Biochemist: The surface this antibody Fv covers is mostly loop, with a short helix and a little strand, on the spike base protein of the RCAP_Rcc01079 family from Ruegeria.

The target sequence, possibly one domain of the protein, is: MPTIDPYSGYGQSPDGPYENAVEVQADDNNDLPVIPGALVLNSYWETPLPVRMTLQNGNAVTLRLLPGIIHRIRPKRIHVTGSTLVPEDASFTLLW

The starting Fv is: VH: QVQLVESGGGLVKPGGSLRLSCVSSGFTFSKYVMSWVRQAPGGGLEWVANIFPYPDQIYYVDSVKGRFTSSRDNTKNSLFLQLNSLRAEDTGIYYCTRFSKKYENWGQGTLVTVSS VL: DVVLTQSPLSLPVILGQPASISCRSSQSHVYGSVSHLLNWFQQRPGQSPRRLIYKVSNRDSGVPERFSGSGSGTDFTLEISRVEAEDVGIYYCMQAHDFKFTFGQGTKVEIK

How do they meet?

Structural biologist: All structures and outcomes here are computed predictions, untested by experiment. H: and L: mark the heavy and light chains, numbered sequentially rather than by an antibody scheme; target residues have no prefix. W45 lies against H:V33, H:F52, L:L37, L:A96 and L:F101. The light chain mainly covers Y44 to L49, and the heavy chain reaches across V80 to E88.

Biochemist: With that as the reference, take L:S35N in CDR-L1, where the serine just grazes E46. What happens?

Structural biologist: The change is predicted to be neutral. Asparagine is similarly marginal at E46, and the backbone hydrogen bond from L:H36 to E46 disappears at no evident cost. Neutral mutants leave the reference as it is.

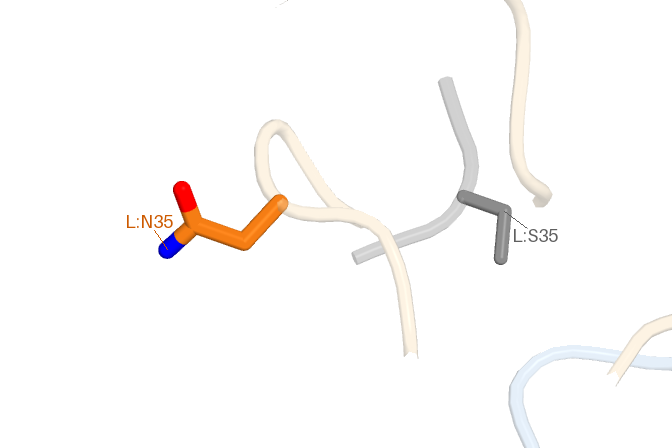
L:S35N, with the old side chain gray and the new one orange; target residues, blue in close-ups, are too distant to appear here. The close-ups each come from a single predicted structure, whose polar contacts are dashed; some don't hold up in repeat predictions, and the text doesn't count them.

Biochemist: What about H:S100Y with L:Y31I? The CDR-H3 serine brushes Y44 and D89, and the CDR-L1 tyrosine rests on T47 and P48.

Structural biologist: This mutant underperforms in silico and is dropped. It cannot be placed reliably on the target. Tyrosine may crowd the serine's site, but either change could be responsible.

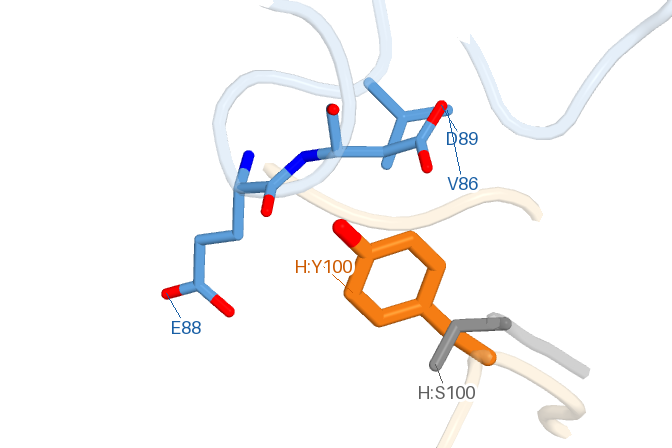
H:S100Y beside target V86, E88 and D89.

Biochemist: H:V33 in CDR-H1 sits against W45. How does H:V33L fare?

Structural biologist: The modelled interface improves, and this becomes the reference. Leucine only skims W45 and V86, while H:Y54 moves from V80 to T81 and H:K101 leaves Y44. The longer side chain may resettle nearby loops, though the contacts offer no clear explanation for the gain.

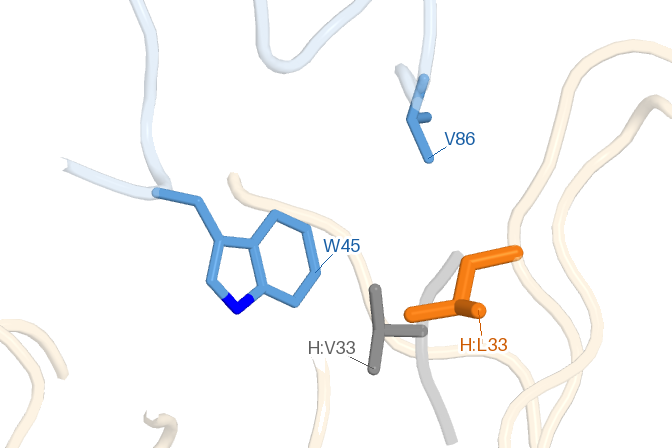
H:V33L with target W45 and V86.

Biochemist: And H:F52Q in CDR-H2, where the ring lies across W45, T84 and V86?

Structural biologist: That is expected to reduce affinity. No dependable binding geometry emerges. Polar, flexible glutamine is probably a poor substitute for a flat hydrophobic face spanning both stretches of the target.

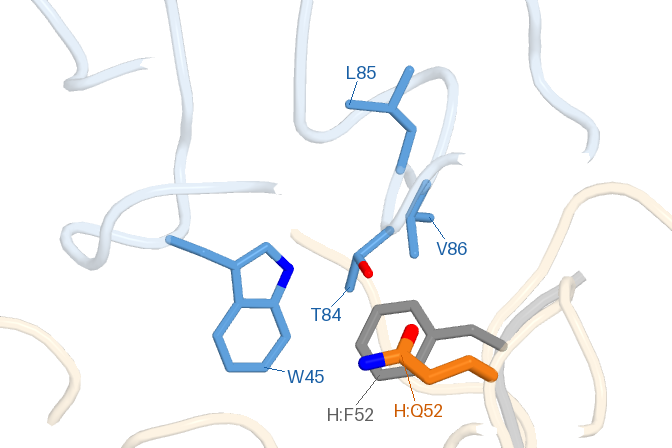
H:F52Q among target W45, T84, L85 and V86.

Biochemist: L:K100 in CDR-L3 has a glancing contact with W45. What does L:K100M do?

Structural biologist: It performs about like the reference in silico. Methionine hardly reaches W45 either, suggesting that neither the charge nor added hydrophobicity matters much here.

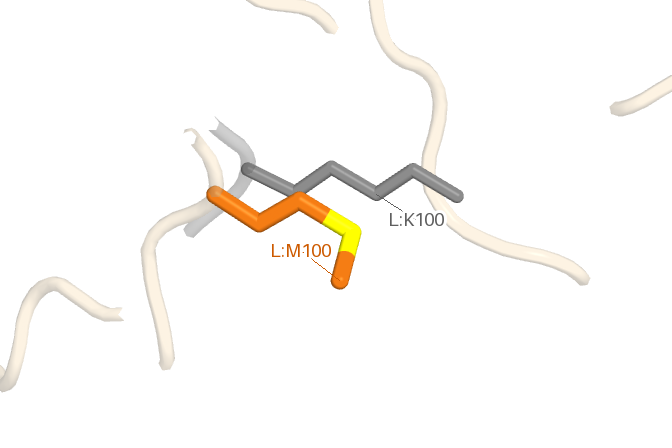
L:K100M, with no target residue near enough to draw.

Biochemist: Consider H:K102Y plus H:Y103L. Neither CDR-H3 residue holds a steady contact with the target.

Structural biologist: The pair is predicted to be neutral. Neither replacement engages the target consistently, which may be why. H:K101 regains its packing against Y44 without a clear benefit.

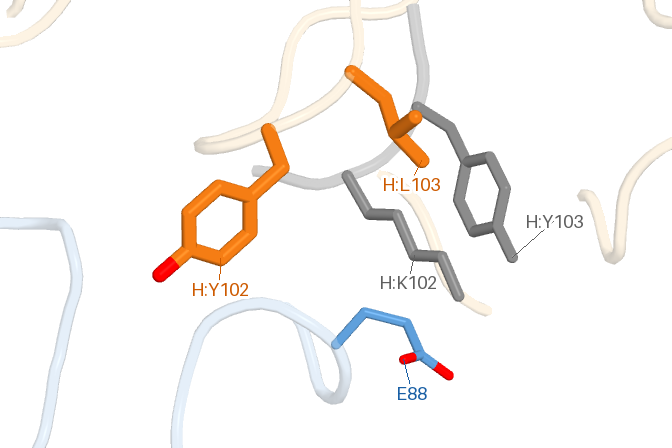
H:K102Y and H:Y103L with target E88.

Biochemist: In CDR-H1, H:Y32 leans on E88, and H:L33 lightly touches W45 and V86. What comes of H:Y32V with H:L33I?

Structural biologist: Expected affinity stays about level. Valine keeps the E88 contact, and isoleucine settles against V86. H:K31 gains packing with P87 and a backbone-to-backbone hydrogen bond with E88, while H:R98 forms a salt bridge to E88. The cost of stripping water from polar groups may offset these additions.

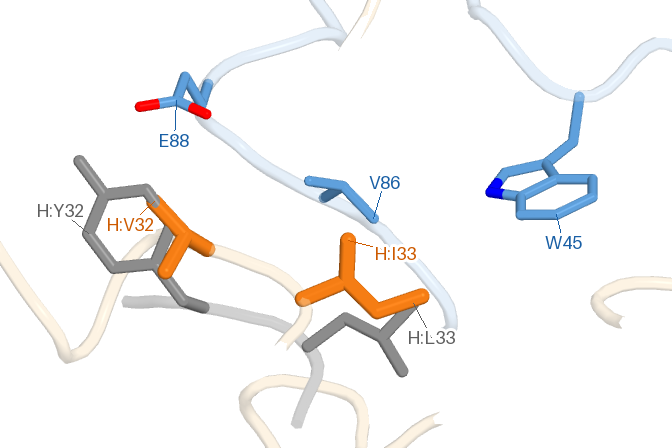
H:Y32V and H:L33I near target W45, V86 and E88.

Biochemist: How about H:F99M with L:Y31F? The CDR-H3 phenylalanine grazes D89, and the tyrosine now lies against T47, P48 and L66.

Structural biologist: Together they are predicted to be neutral. Neither new residue keeps a stable contact, while the backbone of L:D98 gains a hydrogen bond to T47. Either the tyrosine's packing is worth little or something compensates for it.

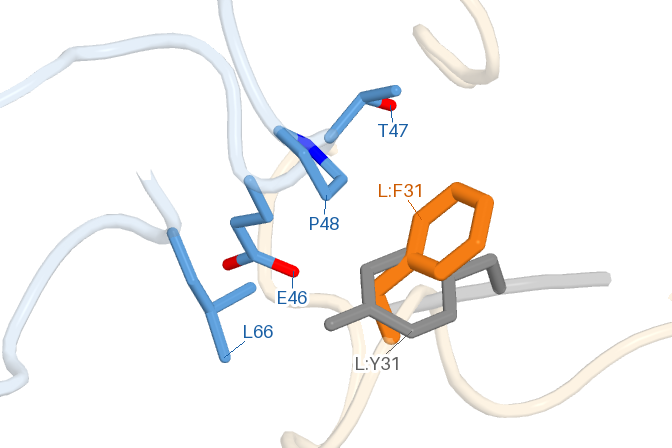
L:Y31F with target E46, T47, P48 and L66.

Biochemist: In CDR-H2, H:P53 brushes L85 and V86, and H:Y54 covers T81 and G82. What follows from H:P53R with H:Y54E?

Structural biologist: The modelled interface deteriorates, leaving no trustworthy pose to inspect. Exchanging rigid proline for a long, charged residue beside hydrophobic side chains could disturb the loop, but this mutant cannot separate the two changes.

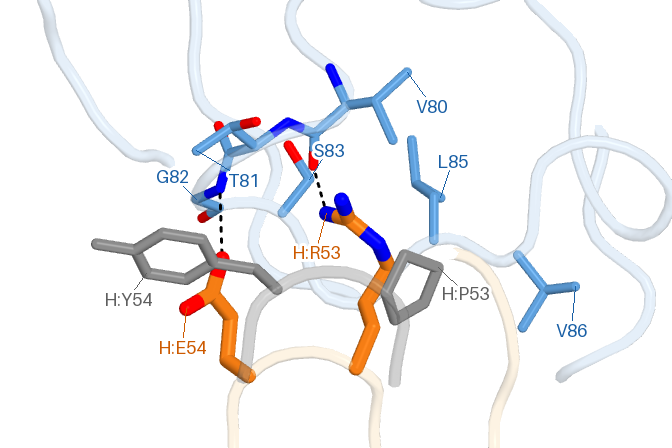
H:P53R and H:Y54E along target V80 to S83, L85 and V86.

Biochemist: What if that tyrosine on T81 and G82 changes alone, as H:Y54H?

Structural biologist: The mutant matches the reference in silico. Histidine stays against T81 and hydrogen-bonds to the G82 backbone, while L:L37 loses its packing with W45. The gain and loss may roughly cancel.

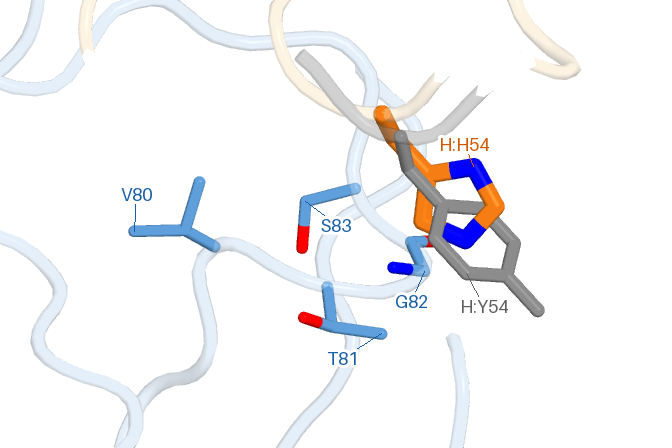
H:Y54H beside target V80, T81, G82 and S83.

Biochemist: L:F99 in CDR-L3 nestles against W45, L49 and T84. What is the prediction for L:F99S?

Structural biologist: It is predicted to be deleterious. The Fv's placement becomes uncertain, plausibly because serine is too small and polar to fill the space between those side chains.

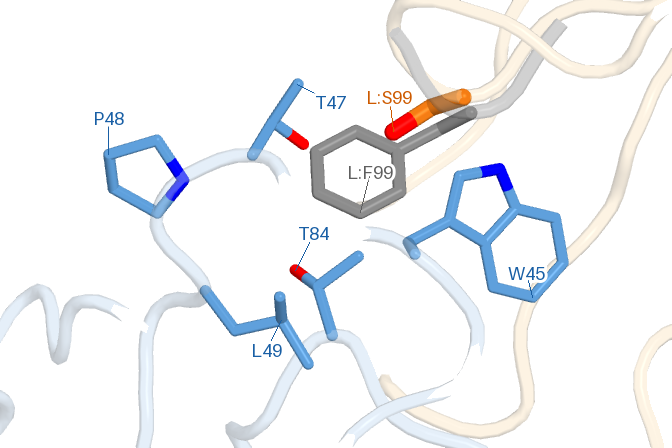
L:F99S laid onto the reference pose, with target W45, T47, P48, L49 and T84.

Biochemist: Take H:Y32R with L:H36Y. The tyrosine contacts E88, and the CDR-L1 histidine scarcely meets E46.

Structural biologist: The combination is expected to reduce affinity. Arginine near E88 might suggest a salt bridge, but there is no reliable pose to support one, and either change could carry the penalty.

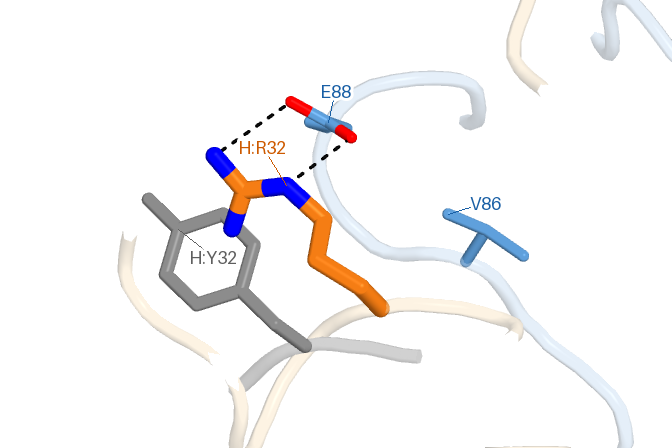
H:Y32R near target V86 and E88.

Biochemist: And H:Y54E with L:S33T? The tyrosine rests on T81 and G82, and the CDR-L1 serine skims E46.

Structural biologist: This mutant outperforms the reference in silico by a wide margin, and both changes carry forward. Glutamate lies against G82 and hydrogen-bonds to its backbone, H:P53 gains packing with L85, and the threonine has no lasting contact. A carboxylate suits an exposed backbone NH, so glutamate is the likelier contributor, although it is not isolated. The result also points to H:P53R as the trouble in the earlier pairing.

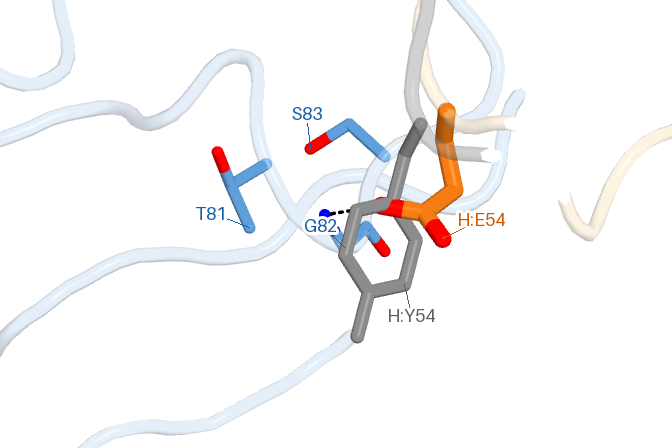
H:Y54E with target T81, G82 and S83.

Biochemist: L:G32 in CDR-L1 has no consistent target contact. What does L:G32Y bring?

Structural biologist: The modelled interface deteriorates. Tyrosine does reach L66, so the contacts don't account for the loss. Glycine may allow a backbone shape that a bulky residue strains.

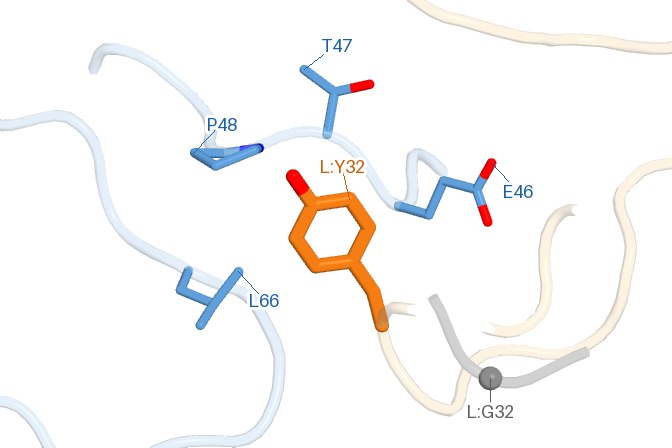
L:G32Y with target E46, T47, P48 and L66.

Biochemist: Its neighbour L:Y31 has no steady partner in this reference. How does L:Y31R do?

Structural biologist: No real shift in affinity is expected. Arginine finds no partner either, despite the nearby E46, and probably stays in solvent.

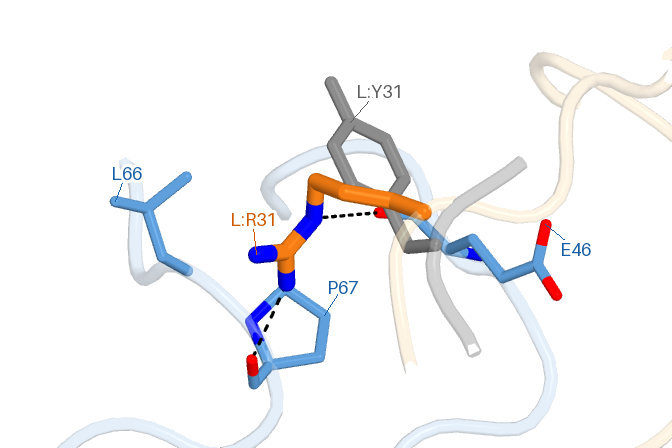
L:Y31R near target E46, L66 and P67.

Biochemist: And removing that unengaged side chain altogether, with L:Y31G?

Structural biologist: That too is predicted to be neutral. Glycine makes no stable contact, and packing lapses between H:Y32 and E88 and between H:P53 and L85. The side chain at L:31 appears dispensable in this background.

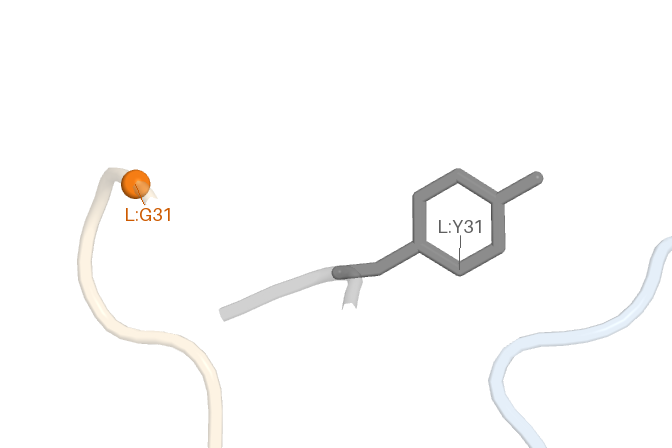
L:Y31G, with no target residue within drawing range.

Biochemist: What about H:K31I with H:Y103H? The CDR-H1 lysine brushes V86 and P87, and the CDR-H3 tyrosine only just meets E88.

Structural biologist: The pair is expected to enhance affinity and becomes the reference. Isoleucine packs against P87, and histidine hydrogen-bonds to E88. H:S100 and the H:K102 backbone also gain hydrogen bonds to E88, and H:P53 reaches V80. A hydrophobic side chain plausibly suits the proline ring, and the smaller histidine may let CDR-H3 close around the carboxylate. The credit cannot be divided between them.

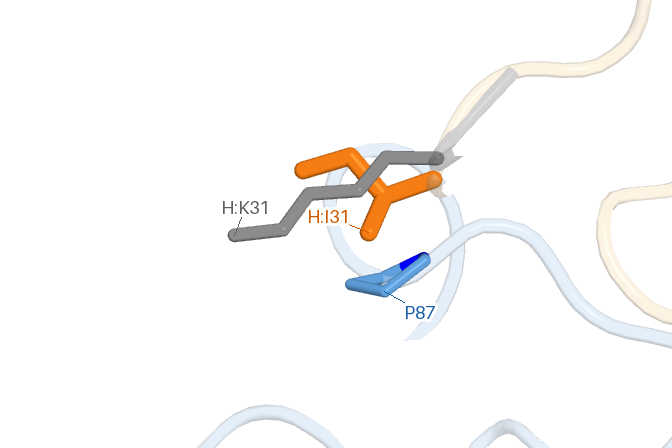
H:K31I beside target P87.

Biochemist: H:K101 in CDR-H3 now hydrogen-bonds to D89 through its backbone, and L:F99 contacts W45, T47, L49 and T84. What happens with H:K101R plus L:F99N?

Structural biologist: The mutant underperforms badly in silico. Arginine keeps the D89 bond, lies against Y44 and hydrogen-bonds to the E88 backbone, but asparagine merely grazes W45 and T47. The pose shifts: H:Y32 meets V86 and H:L33 meets W45, while H:F52 loses T84, L85 and V86. Given L:F99S, the missing ring is the likelier cause, though arginine may contribute.

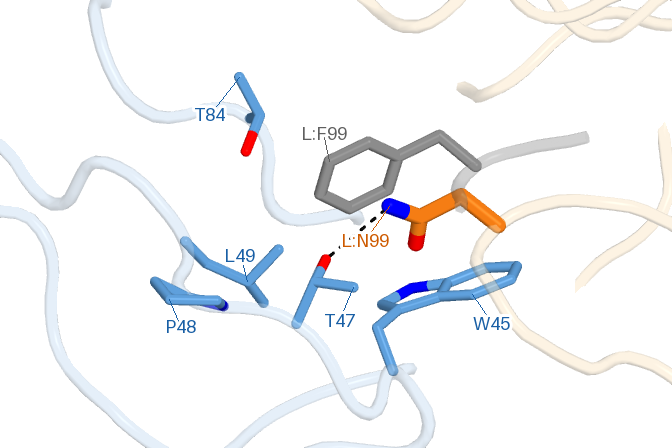
L:F99N among target W45, T47, P48, L49 and T84.

Biochemist: Which design comes out best overall?

Structural biologist: The one carrying H:K31I, H:V33L, H:Y54E, H:Y103H and L:S33T. It far outperforms the starting Fv in silico, and its interface is predicted with confidence.

Its sequence is: VH: QVQLVESGGGLVKPGGSLRLSCVSSGFTFSIYLMSWVRQAPGGGLEWVANIFPEPDQIYYVDSVKGRFTSSRDNTKNSLFLQLNSLRAEDTGIYYCTRFSKKHENWGQGTLVTVSS VL: DVVLTQSPLSLPVILGQPASISCRSSQSHVYGTVSHLLNWFQQRPGQSPRRLIYKVSNRDSGVPERFSGSGSGTDFTLEISRVEAEDVGIYYCMQAHDFKFTFGQGTKVEIK

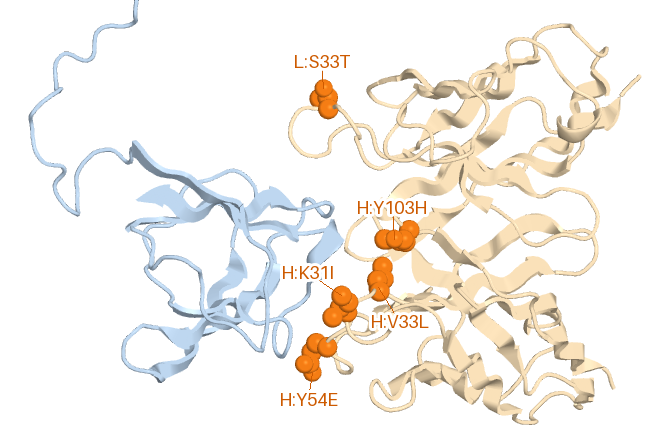
The whole final complex, with the target pale blue, the binder pale orange and side chains that differ from the start as orange spheres.

Biochemist: So what does this target want from a binder?

Structural biologist: The predictions favor aromatic rings at H:F52 and L:F99, each bridging W45 and the loop around T84. L:A96 and L:F101 also flank W45, while Y44 hydrogen-bonds to L:N39 and lies against residues including H:F99, L:L37 and L:Y54.

Around that core, they favor leucine at H:33, proline at H:53 against V80, L85 and V86, and a hydrogen-bond acceptor at H:54 for the G82 backbone, apparently glutamate rather than histidine. At the helix, they favor a hydrophobic H:31 on P87 and CDR-H3 donors, including H:H103, around E88. The support for H:I31, H:P53, H:E54 and H:H103 comes from paired changes, so it is less certain.

They argue against polar replacements for the two central phenylalanines, bulk at L:G32 and probably arginine at H:53. L:S35, L:K100 and L:Y31 tolerate the single changes tried but offer no predicted gain, and an added contact alone does not guarantee a better design.